Side-chain replacements in a minibinder against the amidase AmpD

The target was the 1,6-anhydro-N-acetylmuramyl-L-alanine amidase AmpD from Gammaproteobacteria, an enzyme of cell wall recycling. The modelled site consisted mainly of its N-terminal loop, together with a nearby helix and the residues flanking it.

Target sequence: MKNKFVLKKCEFIQSPNYDDRPKNTVVDTIIIHCISLPEGKYDNDNVNLLFLNNLNRTADPSFESLESLKVSSHILIKRTGEIIQYVPFDKRAWHAGKSEYAERENFNDFSIGIELHGSVSDEFTDNQYSSLKNLIGELKQIFPSIKDSNILGHSEIAPKRKSDPGPNFKWEKIR

Starting sequence of the 70-residue binder: MRTELKILNDKEFLEFLKKVMPNLSEDTLKSRMKILKVMPGKLILFFYSDEADYIFYYKDGKFRALIIYH

The predicted pose of the binder on its target:
Amino acid sequence: MKNKFVLKKCEFIQSPNYDDRPKNTVVDTIIIHCISLPEGKYDNDNVNLLFLNNLNRTADPSFESLESLKVSSHILIKRTGEIIQYVPFDKRAWHAGKSEYAERENFNDFSIGIELHGSVSDEFTDNQYSSLKNLIGELKQIFPSIKDSNILGHSEIAPKRKSDPGPNFKWEKIR
Amino acid sequence: MRTELKILNDKEFLEFLKKVMPNLSEDTLKSRMKILKVMPGKLILFFYSDEADYIFYYKDGKFRALIIYH
Repeated sequence: MKNKFVLKKCEFIQSPNYDDRPKNTVVDTIIIHCISLPEGKYDNDNVNLLFLNNLNRTADPSFESLESLKVSSHILIKRTGEIIQYVPFDKRAWHAGKSEYAERENFNDFSIGIELHGSVSDEFTDNQYSSLKNLIGELKQIFPSIKDSNILGHSEIAPKRKSDPGPNFKWEKIR
Repeated sequence: MRTELKILNDKEFLEFLKKVMPNLSEDTLKSRMKILKVMPGKLILFFYSDEADYIFYYKDGKFRALIIYH
């Protein structure tokens, strides 16, 4: 493998929804999200299709607001703990949206976006926590500036707009 | 560095994927095959192993596996 920014031994499904990070950017932040499409439904490929701009917006009423949306994350951790990567870690994924925390903005620029397949209403699985903890360890080796104080939930950087990963996410399992 | 291109029908490709990604269920592999077929030329699936990089796609009615040996 020539590229340390793409994980080995997991699927890489490259999303078109990425670009370059600003020059000289230090990646120092991980943003934890959760997602399921429809919410709470996991036995489908809809998250893959969303990140590939191929989600059928008429397949479910809840997909209507996703029309024309171009988004991605670096990583999805499925309920089984299996990992799919969509964007190389040194590239900018489009996951944070309008964001602000501790007087910083534009969190896509300097963060890694990790989606947990899940819902704010569901518990996350033990396998998801195990995979996430292992992944965070690997990311800290690739990006030494990532500290536990820079591992945040999406709701923390977009508090009026986003609620994920939600109250069921057990932060103590990754610290 | 050595490369190889395999052109595979559905059955051959499924068996190849089982060999390359043995930790994924057959149902998962079949789901990926379905998506590759409906997004020909748009979807490319990559898998990076210790021995090779694999690039999977669908073209001209067949699956393709491009193998780049380390």

All structures and effects described here came from computational prediction, and none was confirmed by experiment.

In the starting model, the binder's second strand ran along the target's N-terminal loop, forming backbone hydrogen bonds with target K9 and F12. From the binder's second helix, R32 formed salt bridges with target E11 and D45. Each round applied replacements to the working design, the best sequence up to that point, and was compared with it.

Round 1 combined S31Y in the second helix with Y48D in the second strand, and the pair was predicted to diminish binding. Binder S31 had hydrogen-bonded to target D45, while Y48 had rested against target V6, K8 and F12. The variant could not be placed reliably, so the loss of either interaction was only a possible explanation. Neither replacement was kept.

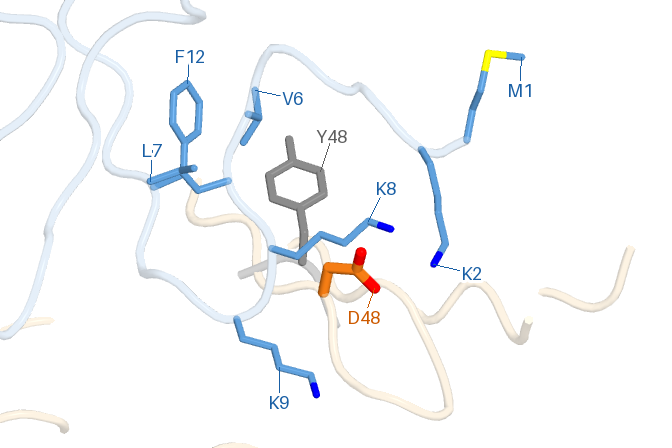
Y48D near target V6, K8, K9 and F12, with the old side chain in gray, the new one in orange and target residues in blue. These views use one predicted model apiece and draw its polar contacts as dashes; the description keeps to bonds found in a majority of the models.

In round 2, the loop replacement L24R was predicted to diminish binding and was set aside. The leucine had touched target E11. Although arginine could in principle pair with that acidic residue, the model gave no dependable arrangement from which to read new contacts.

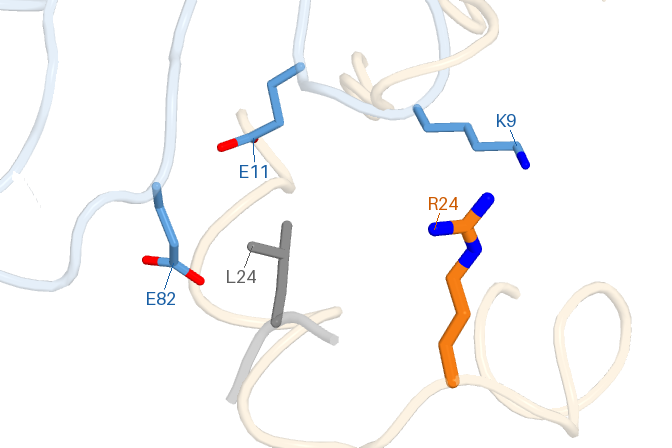
L24R near target K9, E11 and E82, with the variant laid onto the earlier design's pose.

Round 3 introduced F46P into the second strand, which diminished predicted binding and was not retained. Binder F46 had met target F12 through both packing and a backbone hydrogen bond. The variant's position was uncertain, but proline lacks an amide hydrogen and restricts the backbone, so it may have disrupted this pairing.

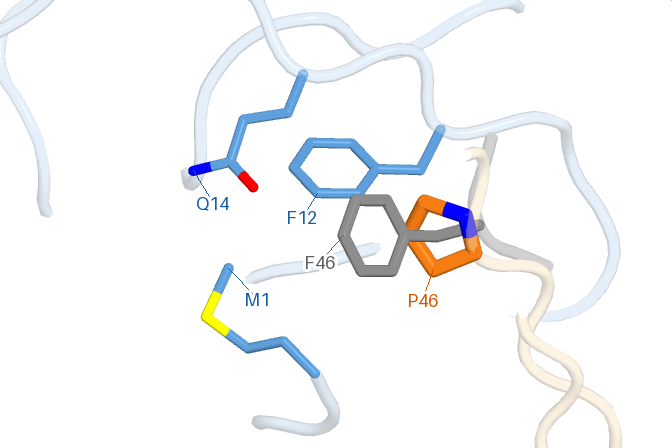
F46P beside target M1, F12 and Q14.

L45P, one position earlier in the strand, left predicted binding about the same in round 4. Leucine had contacted target E11 and I13, whereas proline lay against F12 and Q14 and made a backbone hydrogen bond with Q14. Binder F46 shifted its packing from target F12 to I13, and binder L43 and Y48 lost contact with target L52 and K8, respectively. These gains and losses apparently balanced, and the working design stayed as it was.

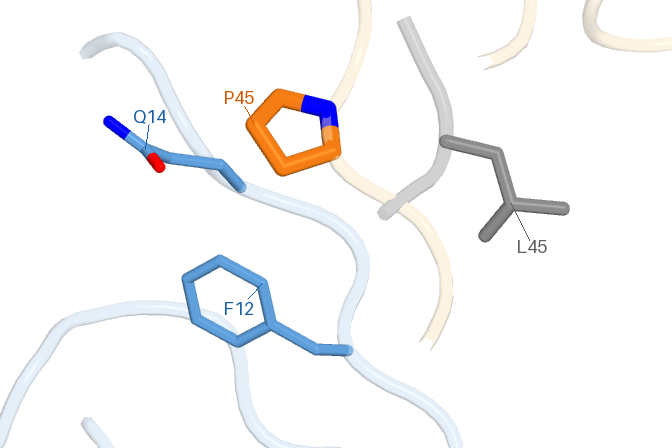
L45P beside target F12 and Q14, with the old binder laid onto the new pose.

Round 5 tested L24Y, with no appreciable effect on predicted binding. Tyrosine preserved the contact with target E11, hydrogen-bonded to its backbone and reached target E82, while binder M21 also met E11. The added contacts brought no evident benefit, and leucine was retained.

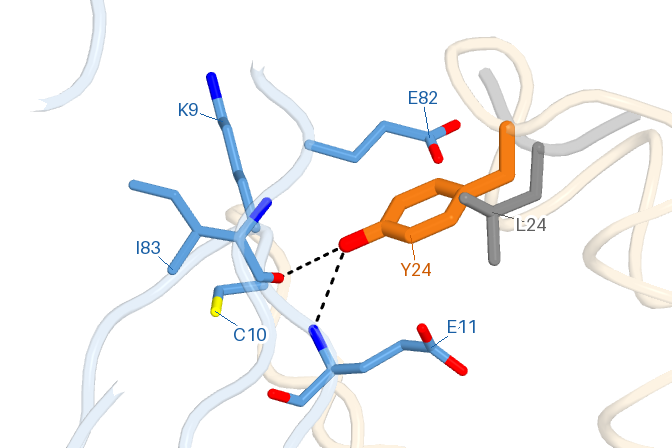
L24Y among target K9, C10, E11 and E82.

Round 6 paired L24R with the strand replacement F47M, and binding was predicted to be essentially unchanged. In place of leucine's contact with target E11, arginine formed salt bridges with E11 and E82. Methionine kept phenylalanine's contacts with target K9 and C10 and added E11. It was unclear why arginine was tolerated here but not alone, and the starting sequence remained the working design.

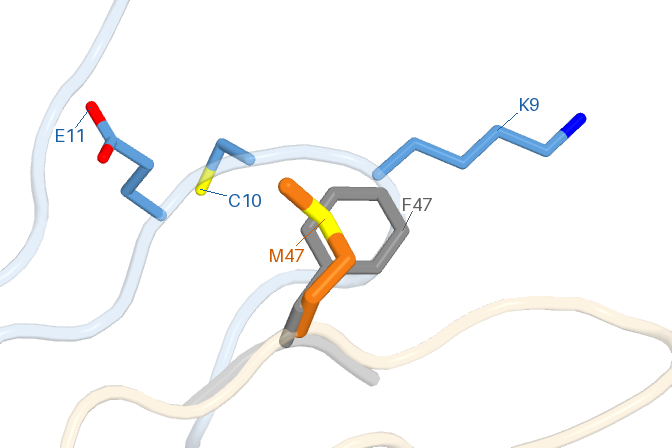
F47M beside target K9, C10 and E11.

In round 7, the strand replacements F46A and Y48K were together predicted to boost binding greatly. Alanine maintained both the backbone hydrogen bond and the packing with target F12. Lysine kept the backbone bond to target K9 and the contacts with V6 and K8, but touched N3 instead of F12. Elsewhere, binder I44 gained a backbone hydrogen bond with target Q14 and binder R32 reached target I13, while some packing against target D45, L52 and N54 was lost. Removing aromatic bulk may have let the strand pair along more of the target loop, although this round could not separate the two replacements. Both entered the working design.

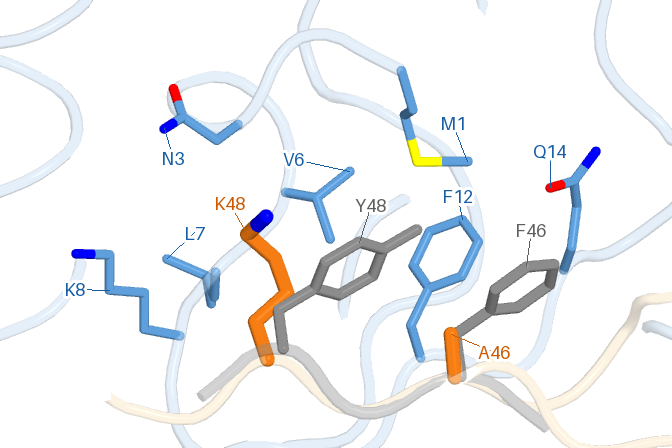
F46A and Y48K with target N3, V6, K8, F12 and Q14.

Round 8 combined the reversal A46F with F47Y and was predicted to diminish binding. Tyrosine contacted target K9 and C10 as phenylalanine had, and the restored F46 reached target V6 as well as F12. Despite some added packing elsewhere, the backbone bond between binder I44 and target Q14 disappeared. This suggested that bulk at position 46 hindered the longer pairing, though F47Y might also have contributed. The pair was dropped.

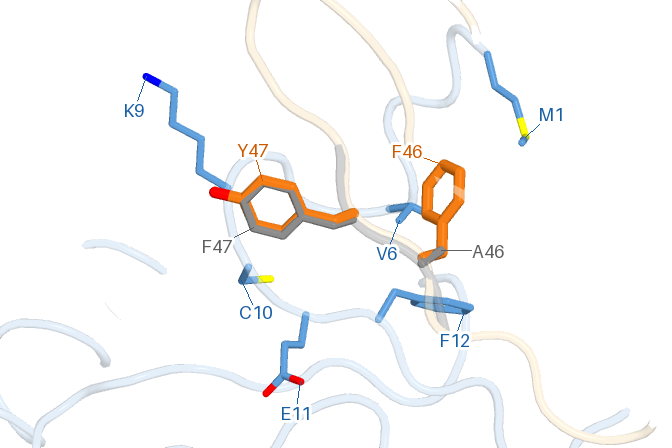
A46F and F47Y with target V6, K9, C10 and F12.

A large drop in predicted binding followed I35K in round 9, and isoleucine was kept. This residue of the second helix had rested against target L49. No trustworthy model of the variant complex emerged, but placing a charge at a hydrophobic contact was a plausible cause.

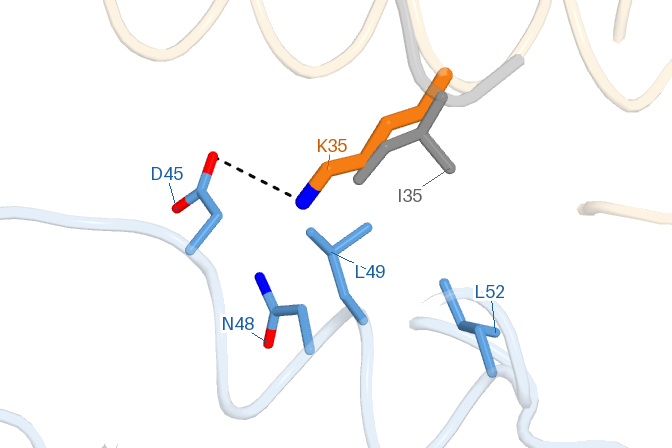
I35K near target D45, N48, L49 and L52.

Round 10 made the strand replacement L45V, which was predicted to diminish binding. Leucine had only grazed target E11, F12 and I13 in the working design, whereas valine packed against I13. The contacts therefore did not explain the decline, and valine was not adopted.

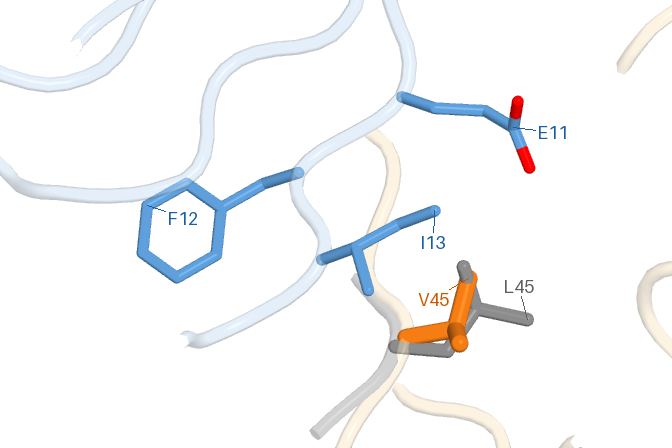
L45V beside target E11, F12 and I13.

V38K, in the second helix, was predicted to boost binding in round 11 and was carried forward. Both valine and lysine made only marginal contact with target N54, so no new interaction accounted for the gain. Lysine generally suits an exposed helical position better than valine does, which may have helped.

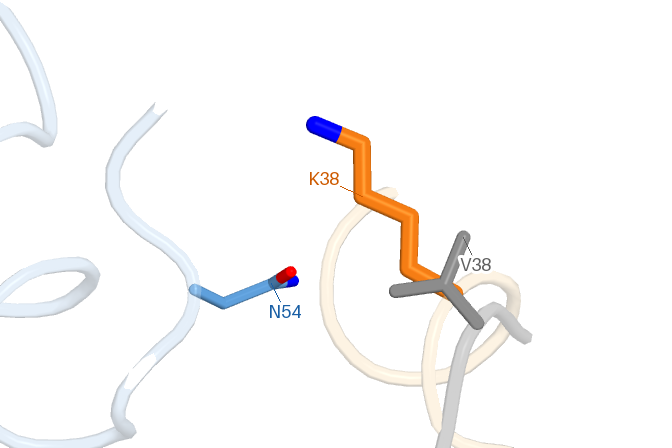
V38K beside target N54.

Round 12 joined L43Y, in the loop before the second strand, with F47L, and predicted binding was sharply diminished. Position 43 stayed at the fringe of target Q14, and leucine at 47 still touched target K9 and C10. Leucine may have covered that surface less well than a flat ring, but the contacts did not single out either replacement. Both were discarded.

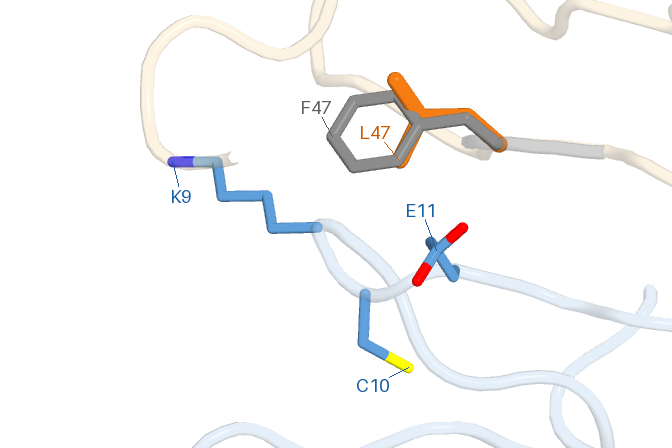
F47L beside target K9, C10 and E11.

In round 13, the loop replacement M39R and the strand replacement K48T were predicted to diminish binding substantially. Arginine exchanged methionine's packing against target L52 for a hydrogen bond to its backbone. Threonine held on to target K8 and the backbone bond with K9, but lost lysine's contacts with M1, N3 and V6. Reduced packing at either position could have been responsible, and neither change was kept.

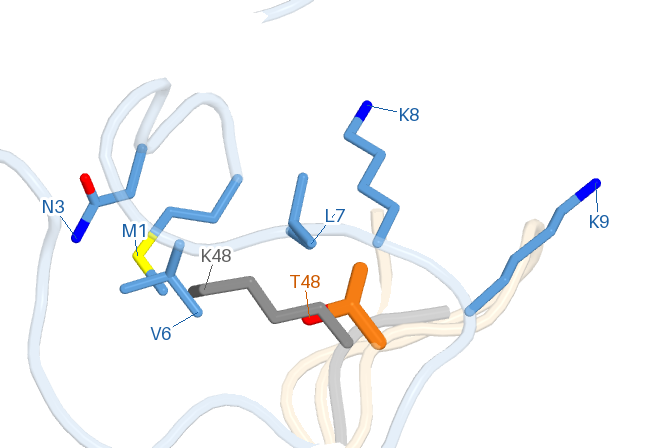
K48T with target M1, N3, V6, K8 and K9.

Round 14 tested K48N alone, which diminished predicted binding and was rejected. Asparagine hydrogen-bonded to the backbone of target M1 and retained the interactions with K8 and K9, but no longer packed against M1, N3 or V6. The new polar bond apparently did not make up for the shorter reach.

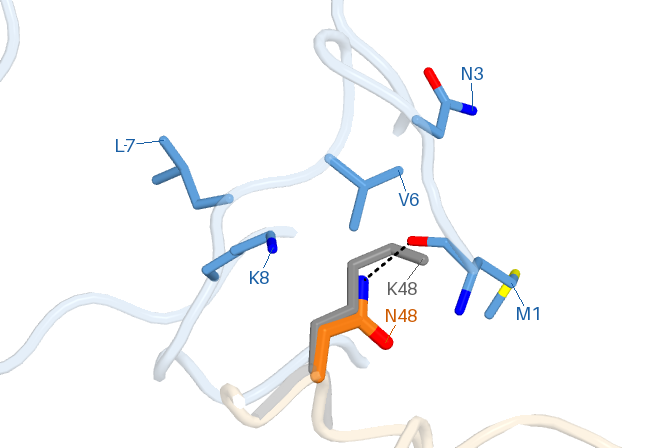
K48N with target M1, N3, V6 and K8.

The reversal K48Y in round 15 made little difference to predicted binding, so lysine stayed. Tyrosine gave up target M1 and N3 for F12 while preserving the interactions with V6, K8 and K9. Either long side chain thus seemed adequate, which pointed to F46A as the likelier source of the gain in round 7.

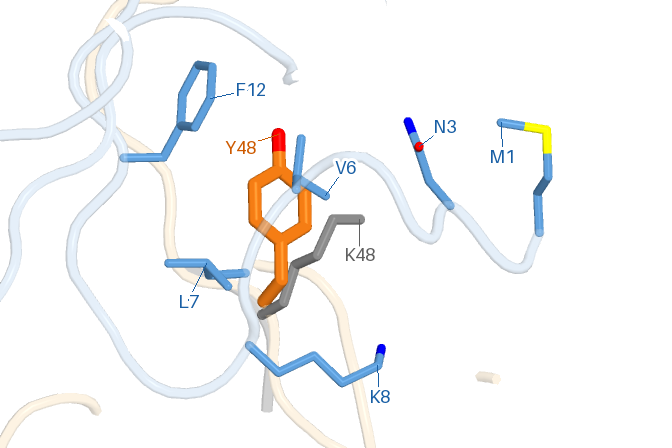
K48Y with target M1, N3, V6, K8 and F12.

Round 16 introduced L45I, which was predicted to boost binding and joined the working design. Isoleucine packed against target I13, which leucine had only brushed, and binder K38 gained a hydrogen bond to target N54. Valine is also branched near the backbone and had also reached I13, so isoleucine's advantage probably depended on combining that shape with an extra carbon.

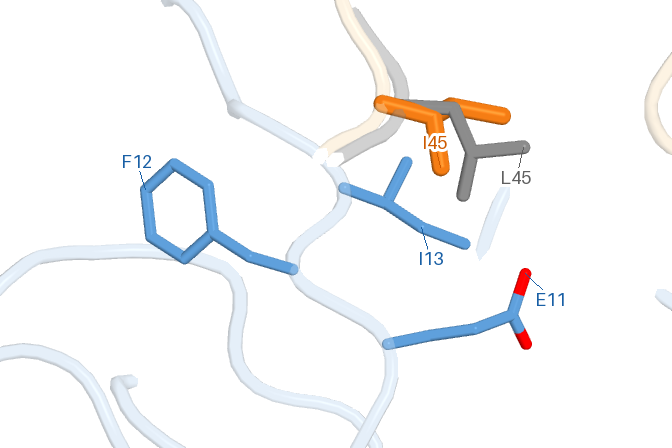
L45I beside target E11, F12 and I13.

In round 17, K48D was predicted to diminish binding severely and was not kept. Aspartate retained the interactions with target K8 and K9 but lost the contact with V6 and the hydrogen bond that lysine now made to the M1 backbone. Binder I35 also lost its packing against target N54, and binder K38 its hydrogen bond there. Any attraction to the nearby target lysines seemed insufficient to offset these losses.

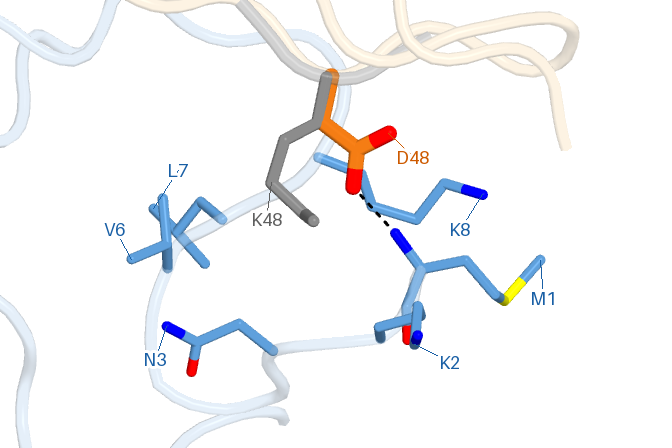
K48D with target M1, K2, N3, V6 and K8.

The best design overall carried V38K, L45I, F46A and Y48K. Its interface was modelled with confidence, and it was predicted to bind far better than the starting design.

Final sequence: MRTELKILNDKEFLEFLKKVMPNLSEDTLKSRMKILKKMPGKLIIAFKSDEADYIFYYKDGKFRALIIYH

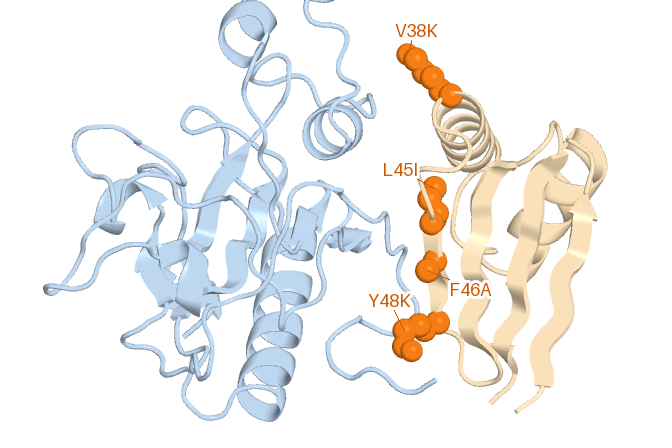
The whole final complex, with the target in pale blue, the binder in pale orange and the side chains that differ from the start as orange spheres.

Taken together, the predictions favored a binder strand paired with the target's N-terminal loop, with backbone bonds from binder positions 44, 46 and 48 to target Q14, F12 and K9. Along that strand they favored isoleucine at 45 against target I13, probably a small residue such as alanine at 46, and a long lysine or tyrosine at 48 that reached target V6. No variant at 47 improved on phenylalanine over target K9 and C10. Beyond the strand, the preferred design placed hydrophobic I35 and M39 against target L49 and L52, and K38 beside target N54. It also retained salt bridges from binder R32 to target E11 and D45 and from binder D50 to target K9, although neither position was varied.

The predictions disfavored proline at binder position 46, lysine at 35, valine at 45 and short polar or acidic residues at 48, and they gave no reward for extra polar contacts at 24. S31Y, M39R, L43Y, F47L and F47Y appeared only in unfavorable pairs, so their individual effects remained unresolved.